# Redesigning a minibinder against EcoKI HsdS

The surface this binder covers is mostly helical: a strip of aromatic and aliphatic side chains bordered by charged ones. It belongs to HsdS, the specificity subunit of the bacterial EcoKI restriction-modification system.

Target sequence: MQNNALSRAELSSADGKVMNVHYGDILIKYGEVIDVKKDELTYLLDESLVKKYQTSLLQNGDIIIADAAEDETVGKCSEMAGLTDEIVLSGLHTIPCRPKENFAEGYLGYYMNSGSYHDQLLPLIQGTKISSISKSAIQNTYIMYPKAESEQEQIGAYFKQLDRLITLHQRKLSKII

Starting minibinder, 69 residues: EEFSEESEDEEAELVKKILSFDNDVFLEILAKRIVKLGFPEIKDFALESAKRNGRSEAFEKYLEKIRSQ

Backbone model:
Amino acid sequence: MQNNALSRAELSSADGKVMNVHYGDILIKYGEVIDVKKDELTYLLDESLVKKYQTSLLQNGDIIIADAAEDETVGKCSEMAGLTDEIVLSGLHTIPCRPKENFAEGYLGYYMNSGSYHDQLLPLIQGTKISSISKSAIQNTYIMYPKAESEQEQIGAYFKQLDRLITLHQRKLSKII
Amino acid sequence: EEFSEESEDEEAELVKKILSFDNDVFLEILAKRIVKLGFPEIKDFALESAKRNGRSEAFEKYLEKIRSQ
Repeated sequence: MQNNALSRAELSSADGKVMNVHYGDILIKYGEVIDVKKDELTYLLDESLVKKYQTSLLQNGDIIIADAAEDETVGKCSEMAGLTDEIVLSGLHTIPCRPKENFAEGYLGYYMNSGSYHDQLLPLIQGTKISSISKSAIQNTYIMYPKAESEQEQIGAYFKQLDRLITLHQRKLSKII
Repeated sequence: EEFSEESEDEEAELVKKILSFDNDVFLEILAKRIVKLGFPEIKDFALESAKRNGRSEAFEKYLEKIRSQ
């Protein structure tokens, strides 16, 4: 799958037709699962660029990995969810991955951000000031998962519910301030 | 939007369910949520649940790791 090299200047936070996942938002803004209907994505200013990337449009279950960061958060990722008719591209300093096997929604997003997966990347990180990881480094990792899909579903659902409750508590505290 | 004690009970139940899995893969992610929440009652409940499921040593290690960051 291909990503684009669009900078923040080539994106809009205002409504548009083509959404984009920027690596900086993976590192700081998004959690383990991006719900395109609830999370705030950026949009392409030049929608004609979608024609260049038609074979690399993101789908539910795709994993978007930030391949550059200023620290050990390099390799942080987000799973795509909530897509119905939205058009979404993988942006600057991202590696879009499409699993060859079906996983329950949310499982890979939480697993691949766990120490069990991310620690595989740590010795493969390159650079001293800007940390980076390569596509080949990611291809050499292995994915652990329970055989039972129902256990995958429970893990994804429980963390999704817990994160919703944490968000609600954070909003309550913000209103007091 | 509801601001009730029921949401704290729901959080405790979710923590209990996560701790019931027979693996340590997700304990660090859970520990990050517990520290982020900052509620002493949830942390105490999680520690007791981890003890009942034989996970207290691993879970306490992750809690300490996160606090030291």

All structures and outcomes here are computed, with no experiment behind them. Each variant adds one binder mutation to the best design so far, the parent, which is replaced only when a variant beats it.

## L37I

Problem: Binder L37, in helix 2, rests against target I166. Does L37I help or hurt?

Solution: Neither, in the prediction. Isoleucine keeps that contact, so the two similar hydrophobic side chains seem interchangeable here.

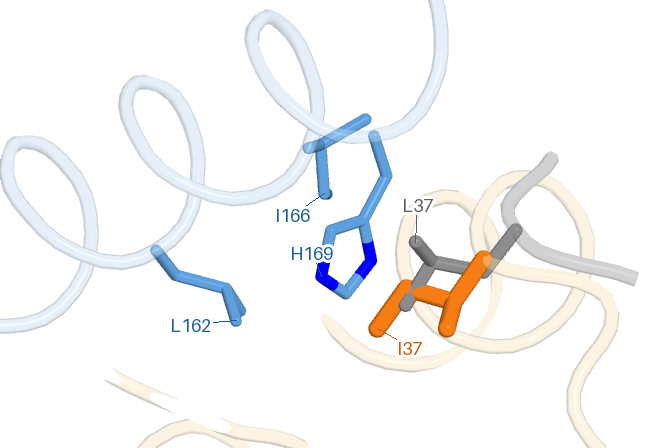
L37I, with the old side chain gray, the new one orange, and target L162, I166 and H169 blue. Here and below, any dashes link polar atoms that lie close in one sampled model; the text goes by what most predictions agree on, which may be fewer bonds.

## F3R

Problem: Binder F3, in the N-terminal loop, leans on target K172. F3R would impair recognition of the target. True?

Solution: Not true; predicted recognition stays steady. Arginine finds no lasting contact, which suggests that the phenylalanine contributes little.

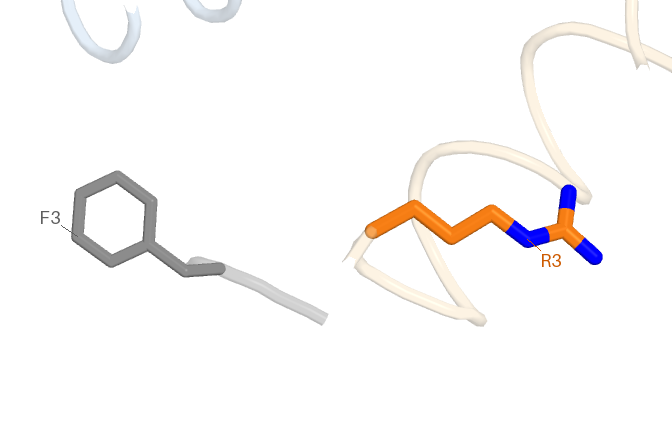
F3R, with the old binder overlaid on the new pose.

## R33F

Problem: Binder R33, in helix 2, forms salt bridges with target E32 and D163 and touches L162 and I166. Does R33F disrupt association?

Solution: Yes, modelled association is severely disrupted, and no reliable binding arrangement emerges. A neutral ring cannot pair with the target's acidic side chains, which is the likely cause.

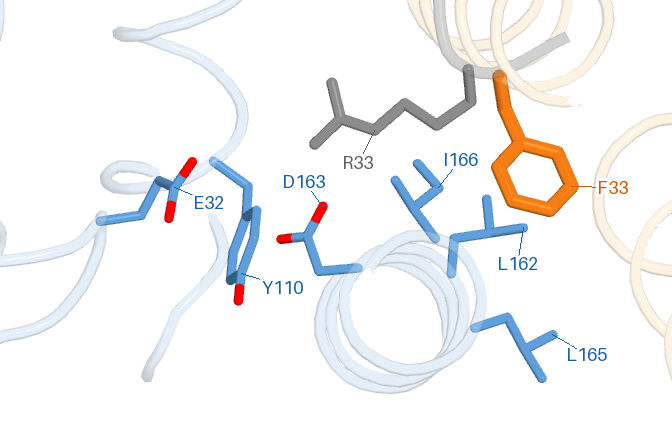
R33F with target E32, Y110, L162, D163 and I166.

## L37E

Problem: L37E puts a charge where the binder's leucine meets target I166. Does the variant bind more or less avidly?

Solution: Less avidly, the prediction suggests. Glutamate only grazes target I166 and Q170. Some contacts appear elsewhere, but binder F26 loses target Y110 and Y111, and binder L30 loses F159. Since isoleucine is tolerated, hydrophobicity probably matters here.

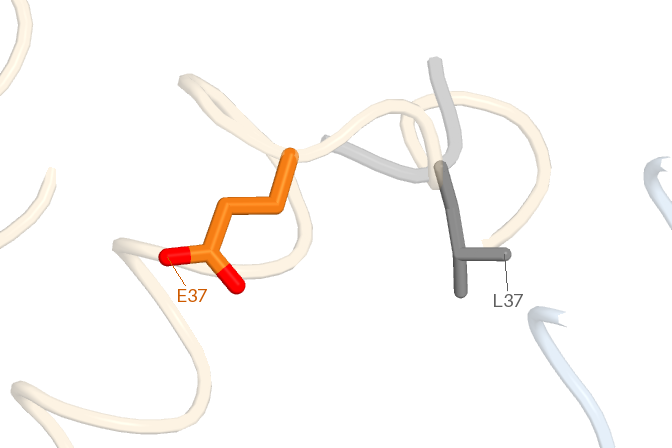
L37E, with the old binder overlaid on the new pose.

## K17W

Problem: Binder K17, in helix 1, lies against target Y158. Does K17W lose or gain affinity relative to the parent?

Solution: It loses a great deal of predicted affinity, and the binder cannot be placed with confidence. A rigid indole may not fit where flexible lysine does.

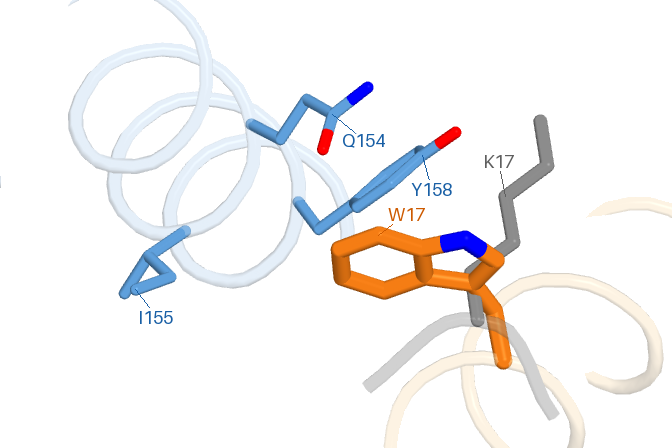
K17W with target Q154, I155 and Y158.

## K17Y

Problem: K17Y replaces the same lysine beside target Y158 with a single ring. True or false: binding changes very little.

Solution: False; predicted binding deteriorates, though less than with tryptophan. The pose is again uncertain. Both results could reflect aromatic bulk, loss of the positive charge, or both.

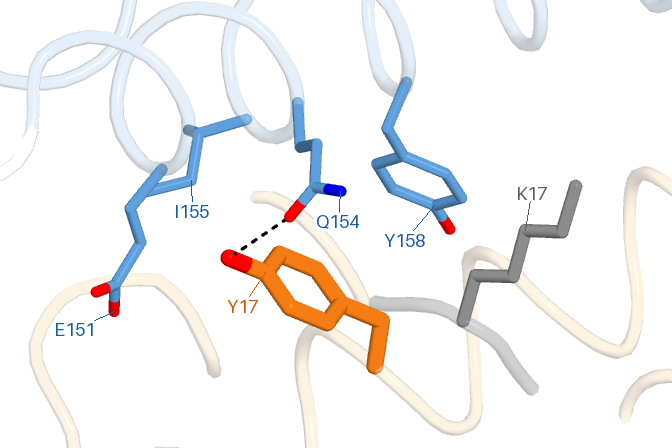
K17Y with target E151, Q154, I155 and Y158.

## I18Y

Problem: Binder I18, in helix 1, nestles against target Y158 and F159. Does I18Y help or hurt?

Solution: It hurts predicted binding badly, leaving no dependable pose. Tyrosine is longer and has a polar tip, so it may fit poorly against these rings.

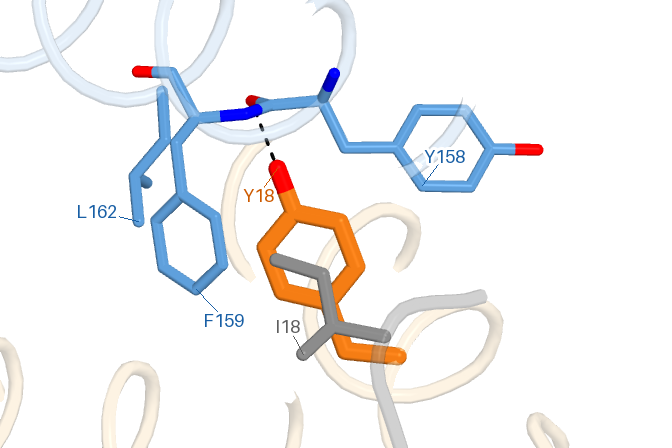
I18Y with target Y158, F159 and L162.

## F26W

Problem: Binder F26, in helix 2, sits among target Y107, Y110, Y111, I155 and F159. Is it true that F26W would impair recognition?

Solution: No; computed recognition holds steady. Tryptophan keeps all those partners except Y110, while nearby contacts are both gained and lost. The site appears to accept a larger hydrophobic group without rewarding it.

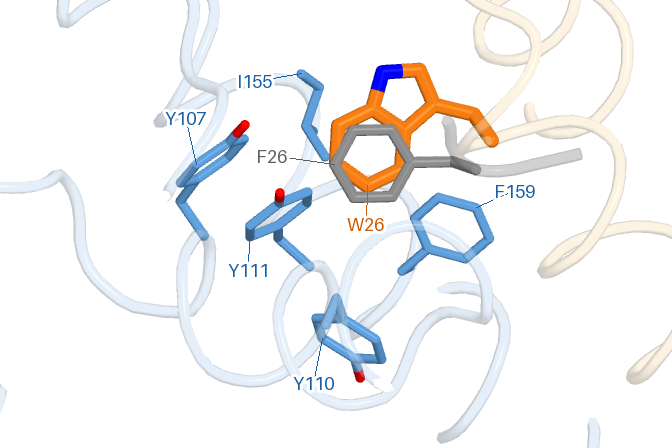
F26W with target Y107, Y110, Y111, I155 and F159.

## L30E

Problem: Binder L30, in helix 2, touches target F159. Does L30E disrupt association?

Solution: Yes, predicted association is disrupted, and the binder's placement becomes unclear. Burying a carboxylate against a nonpolar ring is probably costly.

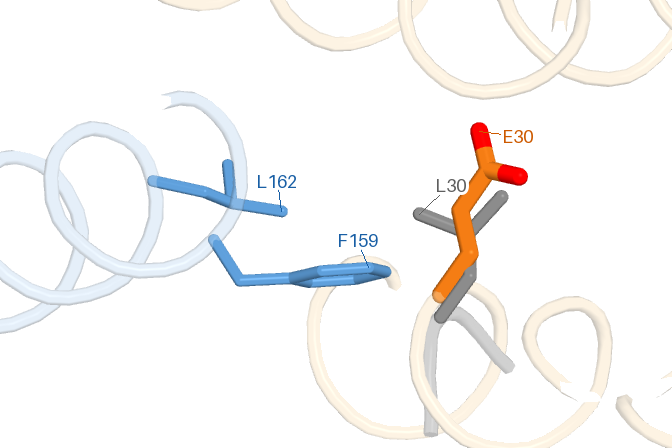
L30E with target F159 and L162.

## F21Y

Problem: Binder F21, in the loop after helix 1, contacts target E151, Q154, I155 and Y158. After F21Y, is binding more or less avid?

Solution: Less avid, as modelled. Tyrosine hydrogen-bonds to target Q154 and retains the other partners, so the contacts do not explain the decline.

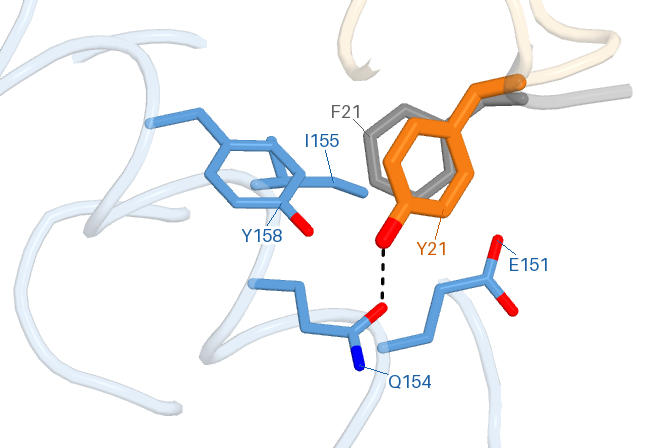
F21Y with target E151, Q154, I155 and Y158.

## E28M

Problem: Binder E28, in helix 2, just brushes target G115. Does E28M lose or gain affinity?

Solution: It loses predicted affinity. Methionine settles against G115, but despite some gains elsewhere, binder R33 loses target L162 and binder L37 loses I166. Glutamate may suit this spot because it can accept hydrogen bonds from the target backbone, as seen in several other variants.

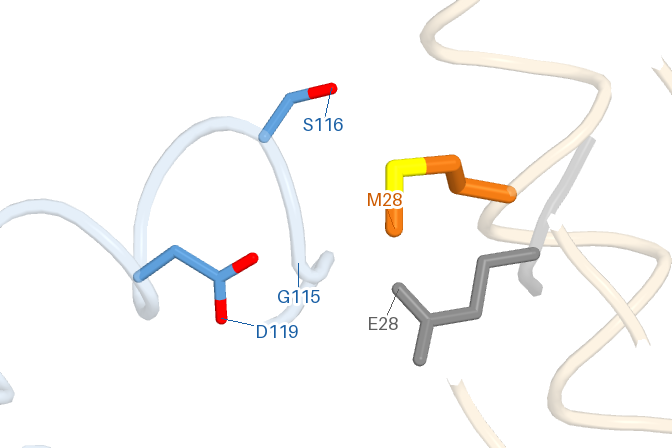
E28M with target G115, S116 and D119.

## R33H

Problem: R33H shortens the binder side chain that bridges target E32 and D163. True or false: binding changes very little.

Solution: False; computed binding deteriorates, with no trustworthy pose. Histidine is usually neutral, so like phenylalanine it probably cannot replace the salt bridges.

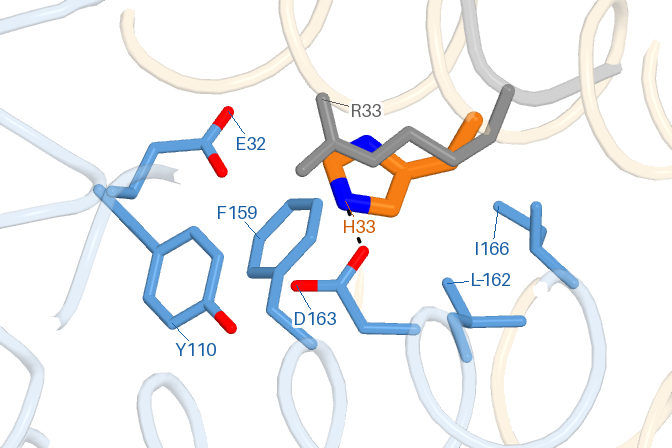
R33H with target E32, Y110, L162, D163 and I166.

## I18E

Problem: I18E swaps the binder isoleucine facing target Y158 and F159 for an acid. Does it help or hurt?

Solution: It hurts in the prediction. Glutamate makes no stable target contact, and the binder shifts position. Together with I18Y, this suggests a need for a compact, nonpolar side chain.

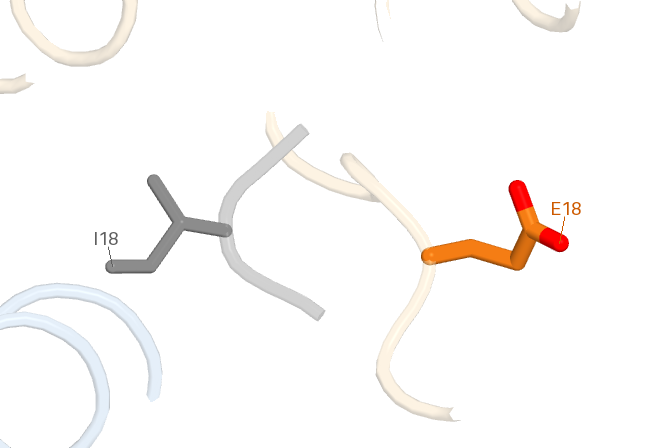
I18E, with the old binder overlaid on the new pose.

## F3Y

Problem: F3Y adds a hydroxyl to the binder ring beside target K172. This would impair recognition. True?

Solution: Not true; predicted recognition improves, and this variant becomes the parent. Tyrosine contacts target L168 and H169 as well as K172. Binder E1 gains a salt bridge to target R164 and touches L168, although binder R33 loses target L162. The N-terminal loop seems better seated than with phenylalanine or arginine.

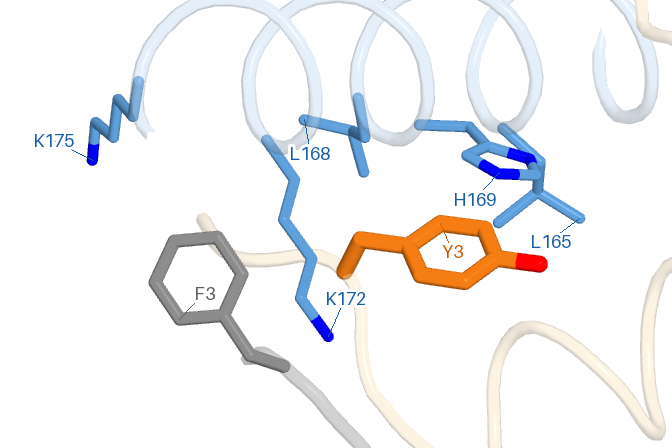
F3Y with target L165, L168, H169, K172 and K175.

## R33H again

Problem: In the parent carrying Y3, binder R33 still pairs with target E32 and D163 and touches I166. Does R33H disrupt association here?

Solution: Yes, predicted association suffers greatly. Histidine contacts target L162 and I166 and hydrogen-bonds to D163, but the salt bridges are gone. A hydrogen bond appears to be a poor substitute for arginine's charge and reach.

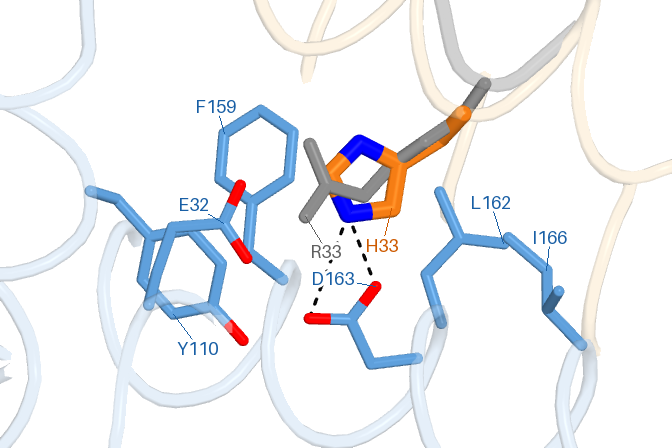
R33H with target E32, F159, L162, D163 and I166.

## F26V

Problem: In the current parent, binder F26 touches target Y107, I155 and F159. After F26V, does the binder hold on more or less avidly?

Solution: More avidly, the prediction suggests, so the mutation is kept. Valine retains target I155 and F159 but gives up Y107. Binder E28 now touches target G115 and hydrogen-bonds to the backbone and side chain of S116. With tryptophan making no difference, a ring seems dispensable, and a smaller side chain may let helix 2 settle more favorably.

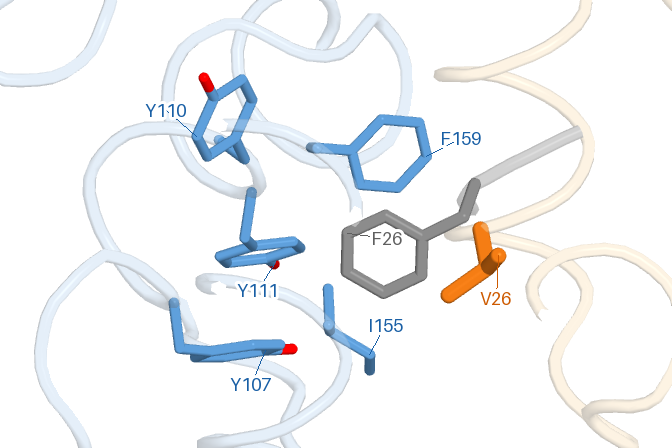
F26V with target Y107, Y110, Y111, I155 and F159.

## The resulting design

The best design carries F3Y and F26V. Its interface is confidently modelled, and its predicted binding is far better than that of the starting design.

Final sequence: EEYSEESEDEEAELVKKILSFDNDVVLEILAKRIVKLGFPEIKDFALESAKRNGRSEAFEKYLEKIRSQ

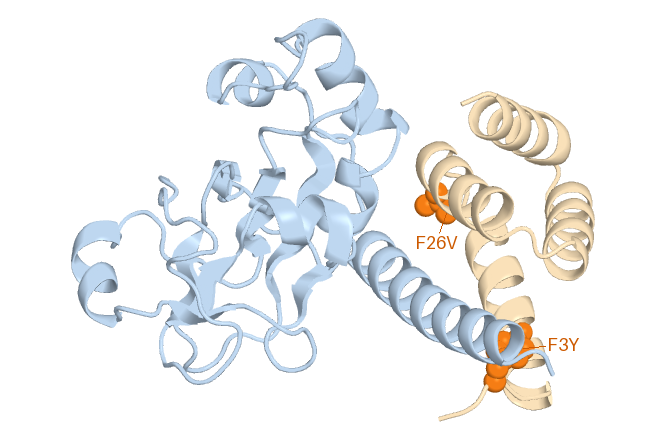
The final complex, with the target pale blue, the binder pale orange, and the F3Y and F26V side chains as orange spheres.

## What HsdS wants from a binder

The predictions favor a hydrophobic center, with binder L14, I18, F21, V25, V26, I29 and L30 covering the region around target I155, Y158 and F159. Position 26 does best with small, nonpolar valine, while position 37 accepts leucine or isoleucine against target I166. Binder L14, V25 and I29 are never varied, so their role is inferred from contacts alone.

Around that center, the predictions favor binder arginine at 33 to pair with target E32 and D163, lysine at 17 beside target Y158, glutamate at 28 near target G115 and S116, and tyrosine at 3 against target L168, H169 and K172.

They argue against replacing binder R33 with a neutral ring, placing glutamate at 18, 30 or 37, putting bulky aromatics at 17 or 18, and using tyrosine at 21 or methionine at 28. Those last two mutations each add an interaction yet weaken predicted binding, so a new contact needs to be judged alongside the whole interface.